Side-chain changes in an antibody Fv against a bacterial S4 domain protein

The target was an RNA-binding S4 domain-containing protein from Rhodospirillales, possibly just one domain of it. The site was a strongly basic patch of helices and loops, and the binder was an antibody Fv.

Target sequence: MEALRIDKWLWFARFCKSRSLAQHLLAEGGVILNERPVVKASATVRSGDELIFRQGRAWRRVLVLDLGHRRGPAPEAQGLYRELAAPEAATDPWEWPPALPFPTSDSPPGGTRRKP

Starting Fv: VH: DVQLQESGPSLVKPSQTLSLTCSVTGDSISSGIWSWIRKFPGNRLEYMGYVDEDGDTGYNPSLKSRISITRDTSKNQYYLDLNSVTTEDTATYYCANNSRDYWGQGTLVTVSA VL: DIVLTQSPATLSVTPGNSVSLSCRASQSIRYALHWYQQKSHESPRLLIKFVNTLESGIPSRFSGSGSGTDFTLSINSVETEDFGMYFCQQDQDDIPTFGGGTKLEIK

In silico complex, binder last:
Amino acid sequence: MEALRIDKWLWFARFCKSRSLAQHLLAEGGVILNERPVVKASATVRSGDELIFRQGRAWRRVLVLDLGHRRGPAPEAQGLYRELAAPEAATDPWEWPPALPFPTSDSPPGGTRRKP
Amino acid sequence: DVQLQESGPSLVKPSQTLSLTCSVTGDSISSGIWSWIRKFPGNRLEYMGYVDEDGDTGYNPSLKSRISITRDTSKNQYYLDLNSVTTEDTATYYCANNSRDYWGQGTLVTVSA
Amino acid sequence: DIVLTQSPATLSVTPGNSVSLSCRASQSIRYALHWYQQKSHESPRLLIKFVNTLESGIPSRFSGSGSGTDFTLSINSVETEDFGMYFCQQDQDDIPTFGGGTKLEIK
Repeated sequence: MEALRIDKWLWFARFCKSRSLAQHLLAEGGVILNERPVVKASATVRSGDELIFRQGRAWRRVLVLDLGHRRGPAPEAQGLYRELAAPEAATDPWEWPPALPFPTSDSPPGGTRRKP
Repeated sequence: DVQLQESGPSLVKPSQTLSLTCSVTGDSISSGIWSWIRKFPGNRLEYMGYVDEDGDTGYNPSLKSRISITRDTSKNQYYLDLNSVTTEDTATYYCANNSRDYWGQGTLVTVSA
Repeated sequence: DIVLTQSPATLSVTPGNSVSLSCRASQSIRYALHWYQQKSHESPRLLIKFVNTLESGIPSRFSGSGSGTDFTLSINSVETEDFGMYFCQQDQDDIPTFGGGTKLEIK
């Protein structure tokens, strides 16, 4: 298969502990595929795609190298991607990462002046 | 909308294999994750395992040596086989979709000599 | 394995009163906690997902709260249709687990 559901890939790559959590991350708008936000649970990823996603209090930006075939041990999972930037901790948990590669909608999830 | 229906025997003898079918209408089983869950006498629920959109499976570790979940996408059905049953496997067996907002009505399977 | 412990095992209540049901996890599950209702002779019904999000069609008298290891399902002004079993379930890990259930019965 040349495509894999993003929720399954995030689980294979060990960015999410379960597919349920990965599906929840998608539904909250916490995933960007190739400069476009994705929320549909059925959304897929291919080798060569770029993902930006929230992981805990950090944003991750990765290149998808391989789709994988299972959720393996951490060294195997790390082979599925290449970090495109060091993980960035959000200084405000409601704020989008400052280096997004595309225009956001008029209503970003965190806005610029939000409080917890 | 989505409907799930369990079918199979209601009585199985100890040491045999329990085999159940879940028939799905209103959605394709190739589109997501499909589960088997059972409820014992005394109201305890146990998640048994799943088969996903690629045919990959995940099983409860307590059942791993005895359980097999398979599917037939042309019939839009998925299956449970539980080997070497004992009376402790007597339960109501449910099939359910990924988010568990759709369940079958359940089928009681009694394991008795 | 993540164990969910529900208390009390049985809760007797007069319709119109409010109740709270407890679910405690053996380790942090953050927000991966869901609540189900099962009435006699029916299949389980999803009530609340991810701690506090009501499923479509669930009455607003149901609410959820908690985080980490301690979670609560609250029913404001219990109605006769609410009697039955209530289960919590976690899916932080690949294989979900269920709590042992609380039976809500008429006093």

All structures and binding effects described here were computed, and none were measured. HC and LC mark the binder's heavy and light chains, each numbered sequentially rather than by an antibody scheme.

At the start, the acidic CDR-H2 loop faced the target's positive charges. HC Asp52, Asp54 and Asp56 formed salt bridges with target Lys8, HC Asp52 and Glu53 with target Arg19, and HC Glu53 with target Arg5. LC Tyr31 and Phe50 covered the area around target Leu21 and His24, while CDR-L3 met target Trp11, Lys17, Ser18 and Ser20. Each variant was built on and compared with the baseline, meaning the best design up to that point.

1. Taken as a set, HC D54Q + HC D56L + LC F50S appeared to strongly disfavor predicted binding. Both aspartates had paired with target Lys8, and LC Phe50 had rested against target His24. The variant could not be placed reliably, so its contacts were unknown. Losing negative charge and losing the aromatic ring were both plausible causes. The starting design remained the baseline.

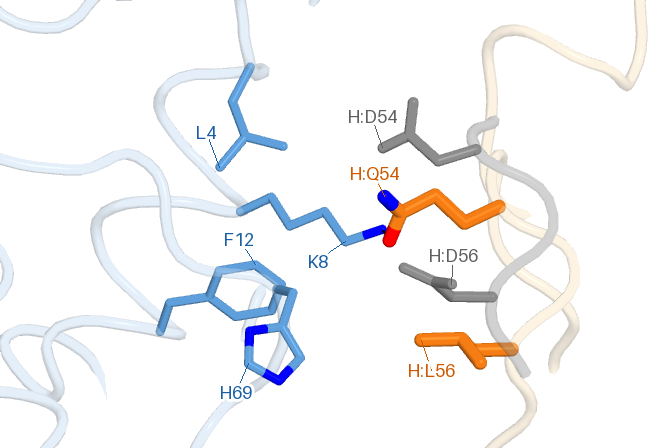
HC D54Q + HC D56L near target Leu4, Lys8 and Phe12, with old side chains in gray, new ones in orange and target residues in blue. In every panel, a dashed line is a polar contact in that particular model; the text follows the consensus of the predictions, so the two can differ.

2. The HC S31E + HC D54M + LC Q92W variant was predicted to engage the target less strongly than the baseline did. HC Ser31's backbone hydrogen bond to target Arg5 disappeared, as did HC Glu53's salt bridge to that arginine. HC Met54 lay against target Leu4 instead of pairing with Lys8. LC Trp92 kept the packing against target Lys17 and added Leu21, but lost the backbone hydrogen bond to Ser18. The new hydrophobic contacts probably did not repay the polar losses, and the set was dropped.

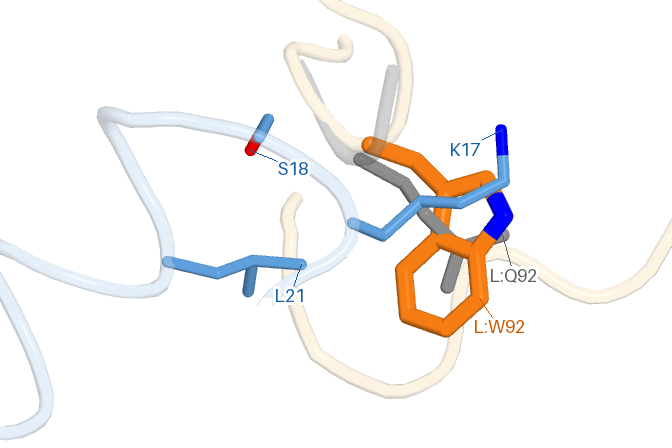
LC Q92W beside target Lys17, Ser18 and Leu21.

3. With HC G32S + LC D91S + LC Q92N, predicted binding went up. LC Ser91 preserved the aspartate's hydrogen bond to target Ser20 and its backbone hydrogen bond to Ser18, though it packed less. LC Asn92 only grazed target Lys17, Ser18 and Leu21, where the glutamine had packed and hydrogen bonded. HC Gly32 had brushed target Arg5, while the serine made no lasting contact. These contacts did not explain the gain. All three mutations entered the baseline.

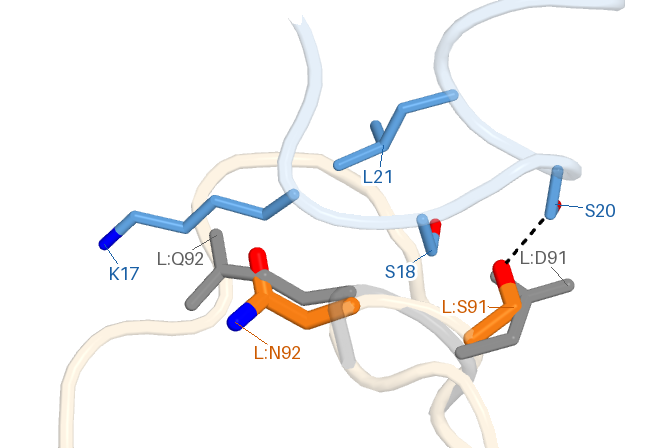
LC D91S + LC Q92N with target Lys17, Ser18, Ser20 and Leu21.

4. The computed effect of HC I33Y + LC N92Q + LC D93G, judged against the baseline, was a large reduction in binding. HC Ile33 had lightly touched target Arg19 and Gln23, and both LC residues had skimmed target Lys17 and Ser18. No dependable bound arrangement emerged. Tyrosine may have crowded the interface, or glycine may have loosened CDR-L3. The baseline stood.

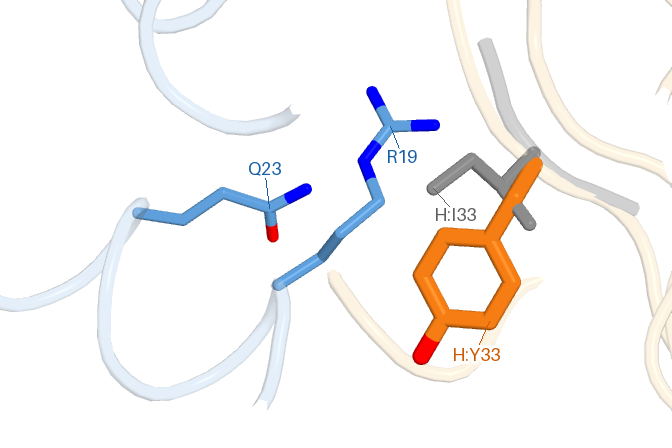
HC I33Y overlaid on the earlier design's pose, near target Arg19 and Gln23.

5. When LC Y31H + LC S91E + LC N92S + LC D93S was introduced, modelled binding weakened sharply. LC His31 lost the tyrosine's packing against target Leu21 and His24. LC Glu91 retained the hydrogen bonds to target Ser18 and Ser20, and LC positions 92 and 93 stayed marginal. The lost aromatic contact may have contributed, but it could not be separated from the other changes. None were kept.

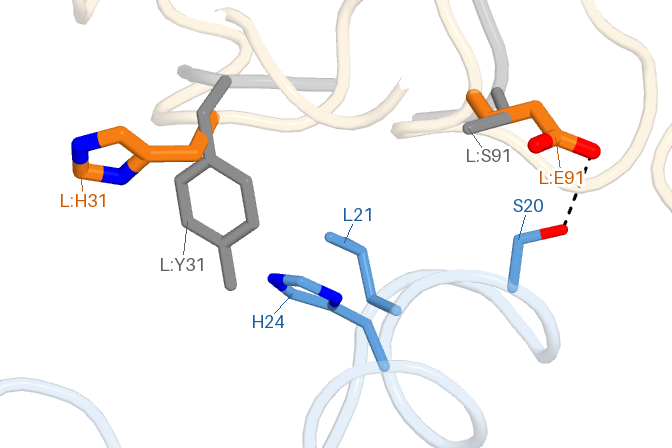
LC S91E + LC Y31H with target Ser20, Leu21 and His24.

6. Taken together, LC S91N + LC N92S + LC D93E appeared to weigh heavily against predicted binding. LC Asn91 hydrogen bonded to target Ser18 and Ser20 as the serine had, and added packing against Ser20. The other two positions remained in glancing contact with target Lys17 and Ser18. Nothing in these contacts accounted for the drop, and the baseline was unchanged.

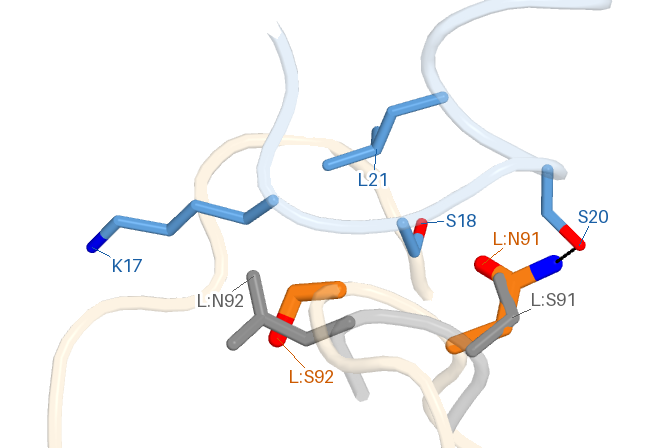
LC S91N + LC N92S beside target Lys17, Ser18, Ser20 and Leu21.

7. The HC S99D variant was predicted to engage the target more strongly than the baseline did. This CDR-H3 serine had made no consistent contact, and the aspartate just reached target Gln23. So light a touch seemed a thin explanation, and attraction between the added negative charge and the basic site may have helped. As a lone mutation, it could take the credit, and it joined the baseline.

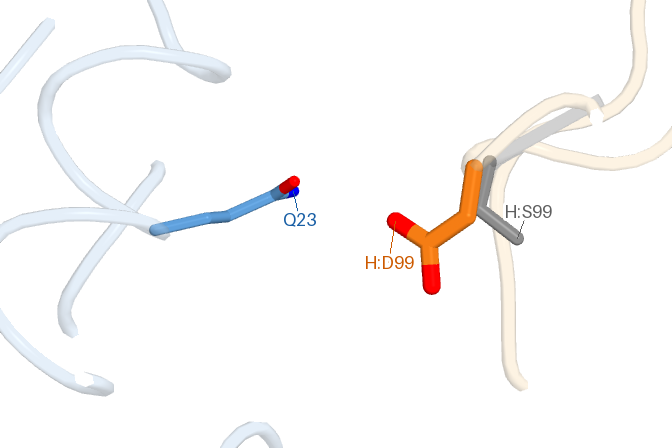
HC S99D next to target Gln23.

8. With HC E53D + LC Y31W + LC F50I + LC D93N, expected binding went down steeply. HC Glu53 had bridged target Arg5 and Arg19, and LC Phe50 had lain against target His24. In this baseline LC Tyr31 had no stable contact, and LC Asp93 only brushed target Ser18. The variant's placement was too uncertain to read. Aspartate's shorter reach or the loss of the phenyl ring could have been responsible, and the set was discarded.

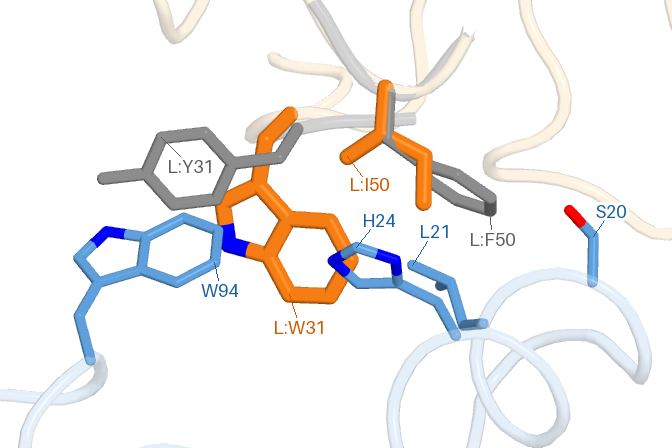
LC Y31W + LC F50I superimposed on the earlier design's pose, with target Ser20, Leu21, His24 and Trp94.

9. The effect of LC Y31Q + LC F50L + LC S91I + LC N92G on predicted binding was a large reduction. LC Ile91 packed against target Ser20 and Leu21 and kept the backbone bond to Ser18, but its nonpolar side chain could not hydrogen bond to Ser20. LC Gly92 lost the backbone bond to target Ser18 that the asparagine made in this baseline. LC Leu50 still met target His24, and LC position 31 stayed disengaged. The lost hydrogen bonds were a reasonable suspect. The baseline held.

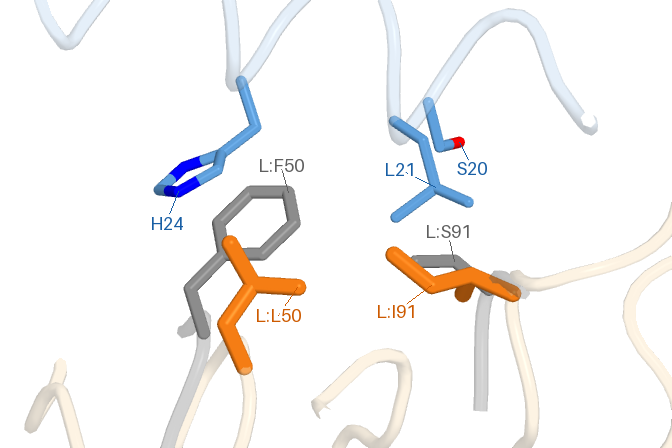
LC S91I + LC F50L near target Ser20, Leu21 and His24.

10. When HC I33Y + HC D99A + LC Y31P + LC A32L was introduced, computed binding became far weaker. HC Ile33 had sat against target Arg19, HC Asp99 near target Gln23, and LC Ala32 against target Leu21. No trustworthy complex was obtained. Extra bulk at two packed positions, a proline in CDR-L1 and removal of the helpful aspartate were all candidate causes. Nothing was carried forward.

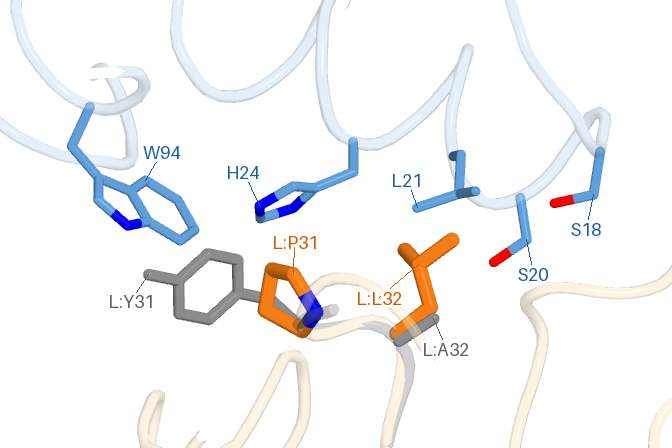
LC Y31P + LC A32L placed on the earlier design's pose, near target Ser18, Ser20, Leu21 and His24.

11. Taken as a group, HC R100K + LC R30E + LC S91R + LC N92D appeared to favor predicted binding. LC Asp92 exchanged a backbone bond to target Ser18 for a salt bridge with Lys17. LC Arg91 kept the hydrogen bonds to target Ser18 and Ser20 and packed against the latter, so a long side chain could fit there. Neither HC Lys100 nor LC Glu30 held a contact, though LC Arg30 had grazed target Leu21 and Gly56. HC Asp99 took over the hydrogen bond to target Gln23 from HC Asn98, and LC Phe50 gained contact with target Ser20. Better charge matching may have helped, but no mutation was isolated. This became the baseline.

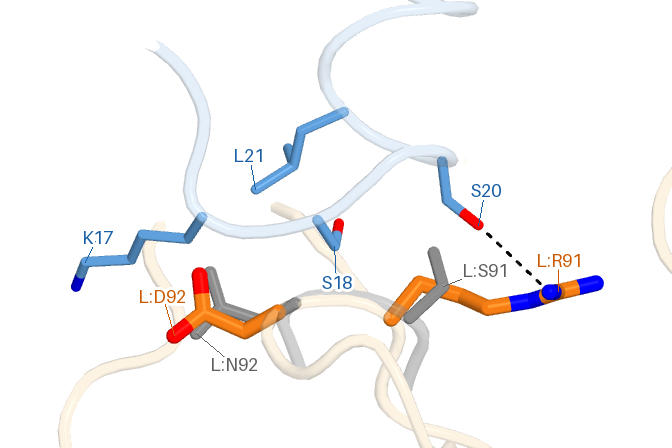
LC S91R + LC N92D with target Lys17, Ser18, Ser20 and Leu21.

12. The LC F50P variant was modelled as engaging the target far less strongly than the baseline did. Phenylalanine had covered target Ser20 and His24, whereas proline scarcely reached His24. This suggested that the ring's packing mattered, although proline might also have distorted CDR-L2. Phenylalanine stayed.

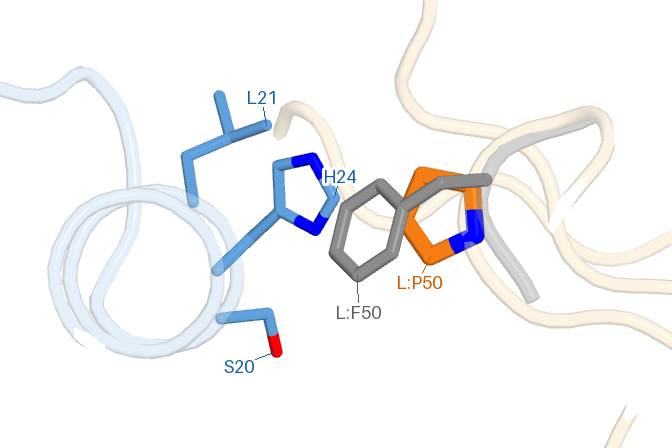
LC F50P beside target Ser20, Leu21 and His24.

13. With LC D92H, predicted binding stayed about where it was. Histidine gave up the salt bridge to target Lys17, but packed against that lysine and made a backbone hydrogen bond to target Ser18. The exchange seemed roughly even, so the salt bridge looked replaceable. The baseline kept its aspartate.

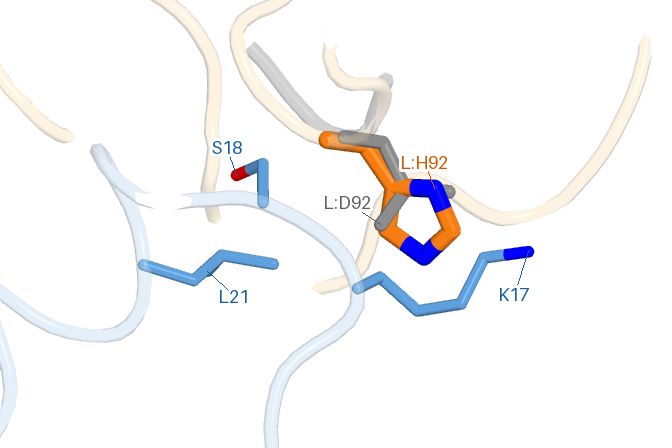
LC D92H near target Lys17, Ser18 and Leu21.

14. The computed effect of HC D56Y on binding was roughly neutral. Tyrosine replaced the salt bridge to target Lys8 with packing against target Lys8, Trp11, Phe12 and Arg70. Its broad ring probably compensated for the lost charge, with neighboring HC aspartates still available to the lysine. The mutation was not adopted.

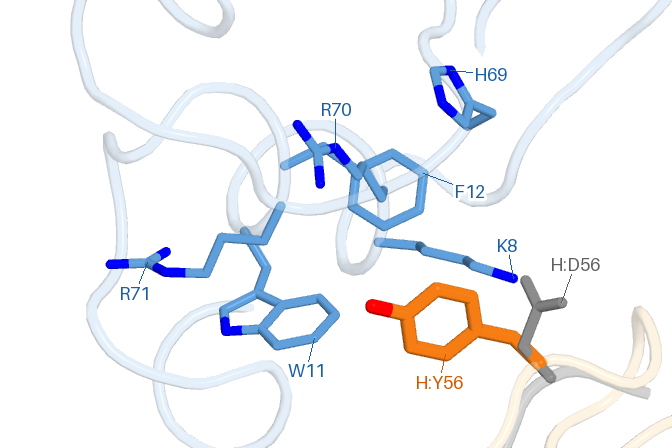
HC D56Y among target Lys8, Trp11, Phe12 and Arg70.

15. When LC A32V + LC F50I + LC D94E was introduced, predicted binding weakened. LC Val32 contacted target Ser20 as well as Leu21, LC Ile50 kept target His24 but lost Ser20, and LC Glu94 lay against target Trp11 as the aspartate had. LC Arg91 lost its hydrogen bond to target Ser20, and LC Asp92 traded its salt bridge for contacts with target Ser18 and Leu21. HC Asp99 gained a salt bridge to target Arg5. Disturbance around target Ser20 may have outweighed the gains, and the baseline was retained.

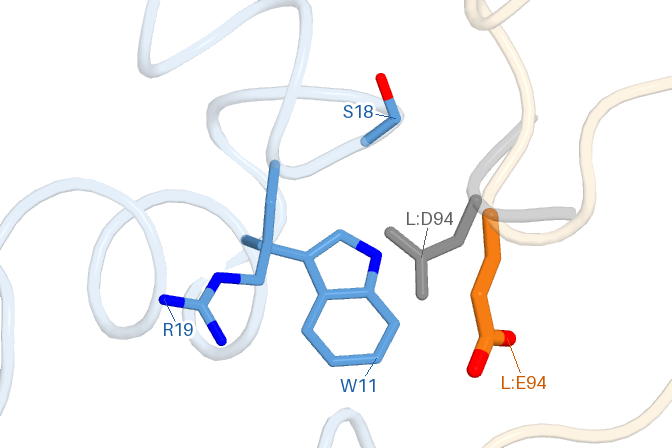
LC D94E with target Trp11, Ser18 and Arg19.

The best design overall was variant 11, predicted to bind far better than the start and with a confidently modelled interface. Relative to the start, it carried HC G32S + HC S99D + HC R100K + LC R30E + LC D91R + LC Q92D.

Final Fv: VH: DVQLQESGPSLVKPSQTLSLTCSVTGDSISSSIWSWIRKFPGNRLEYMGYVDEDGDTGYNPSLKSRISITRDTSKNQYYLDLNSVTTEDTATYYCANNDKDYWGQGTLVTVSA VL: DIVLTQSPATLSVTPGNSVSLSCRASQSIEYALHWYQQKSHESPRLLIKFVNTLESGIPSRFSGSGSGTDFTLSINSVETEDFGMYFCQQRDDDIPTFGGGTKLEIK

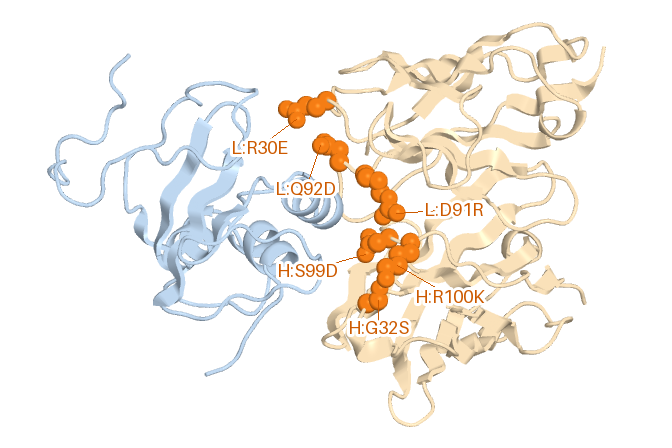
The whole final complex, with the target in pale blue, the binder in pale orange and side chains that differ from the start as orange spheres.

The predictions favored acidic side chains facing the target's Arg5, Lys8 and Arg19, supplied by HC Asp52, Glu53 and Asp54, with either aspartate or tyrosine at HC position 56. HC Asp99, near target Gln23, was the only gain traced to a single mutation. Over target Ser20, Leu21 and His24, they favored LC Phe50 alongside LC Tyr31 and a small LC Ala32. LC position 91 did best with serine or arginine hydrogen bonding to target Ser20, although that bond alone did not ensure a good result. LC position 92 accepted aspartate or histidine against target Lys17.

The clearest thing to avoid was proline at LC position 50. The predictions also went against every variant that otherwise replaced LC Phe50, changed LC Tyr31 or Asp93, neutralized HC Asp54, or enlarged HC Ile33 or LC Ala32. Those mutations always came in combinations, so each was a reason for caution rather than a firm rule.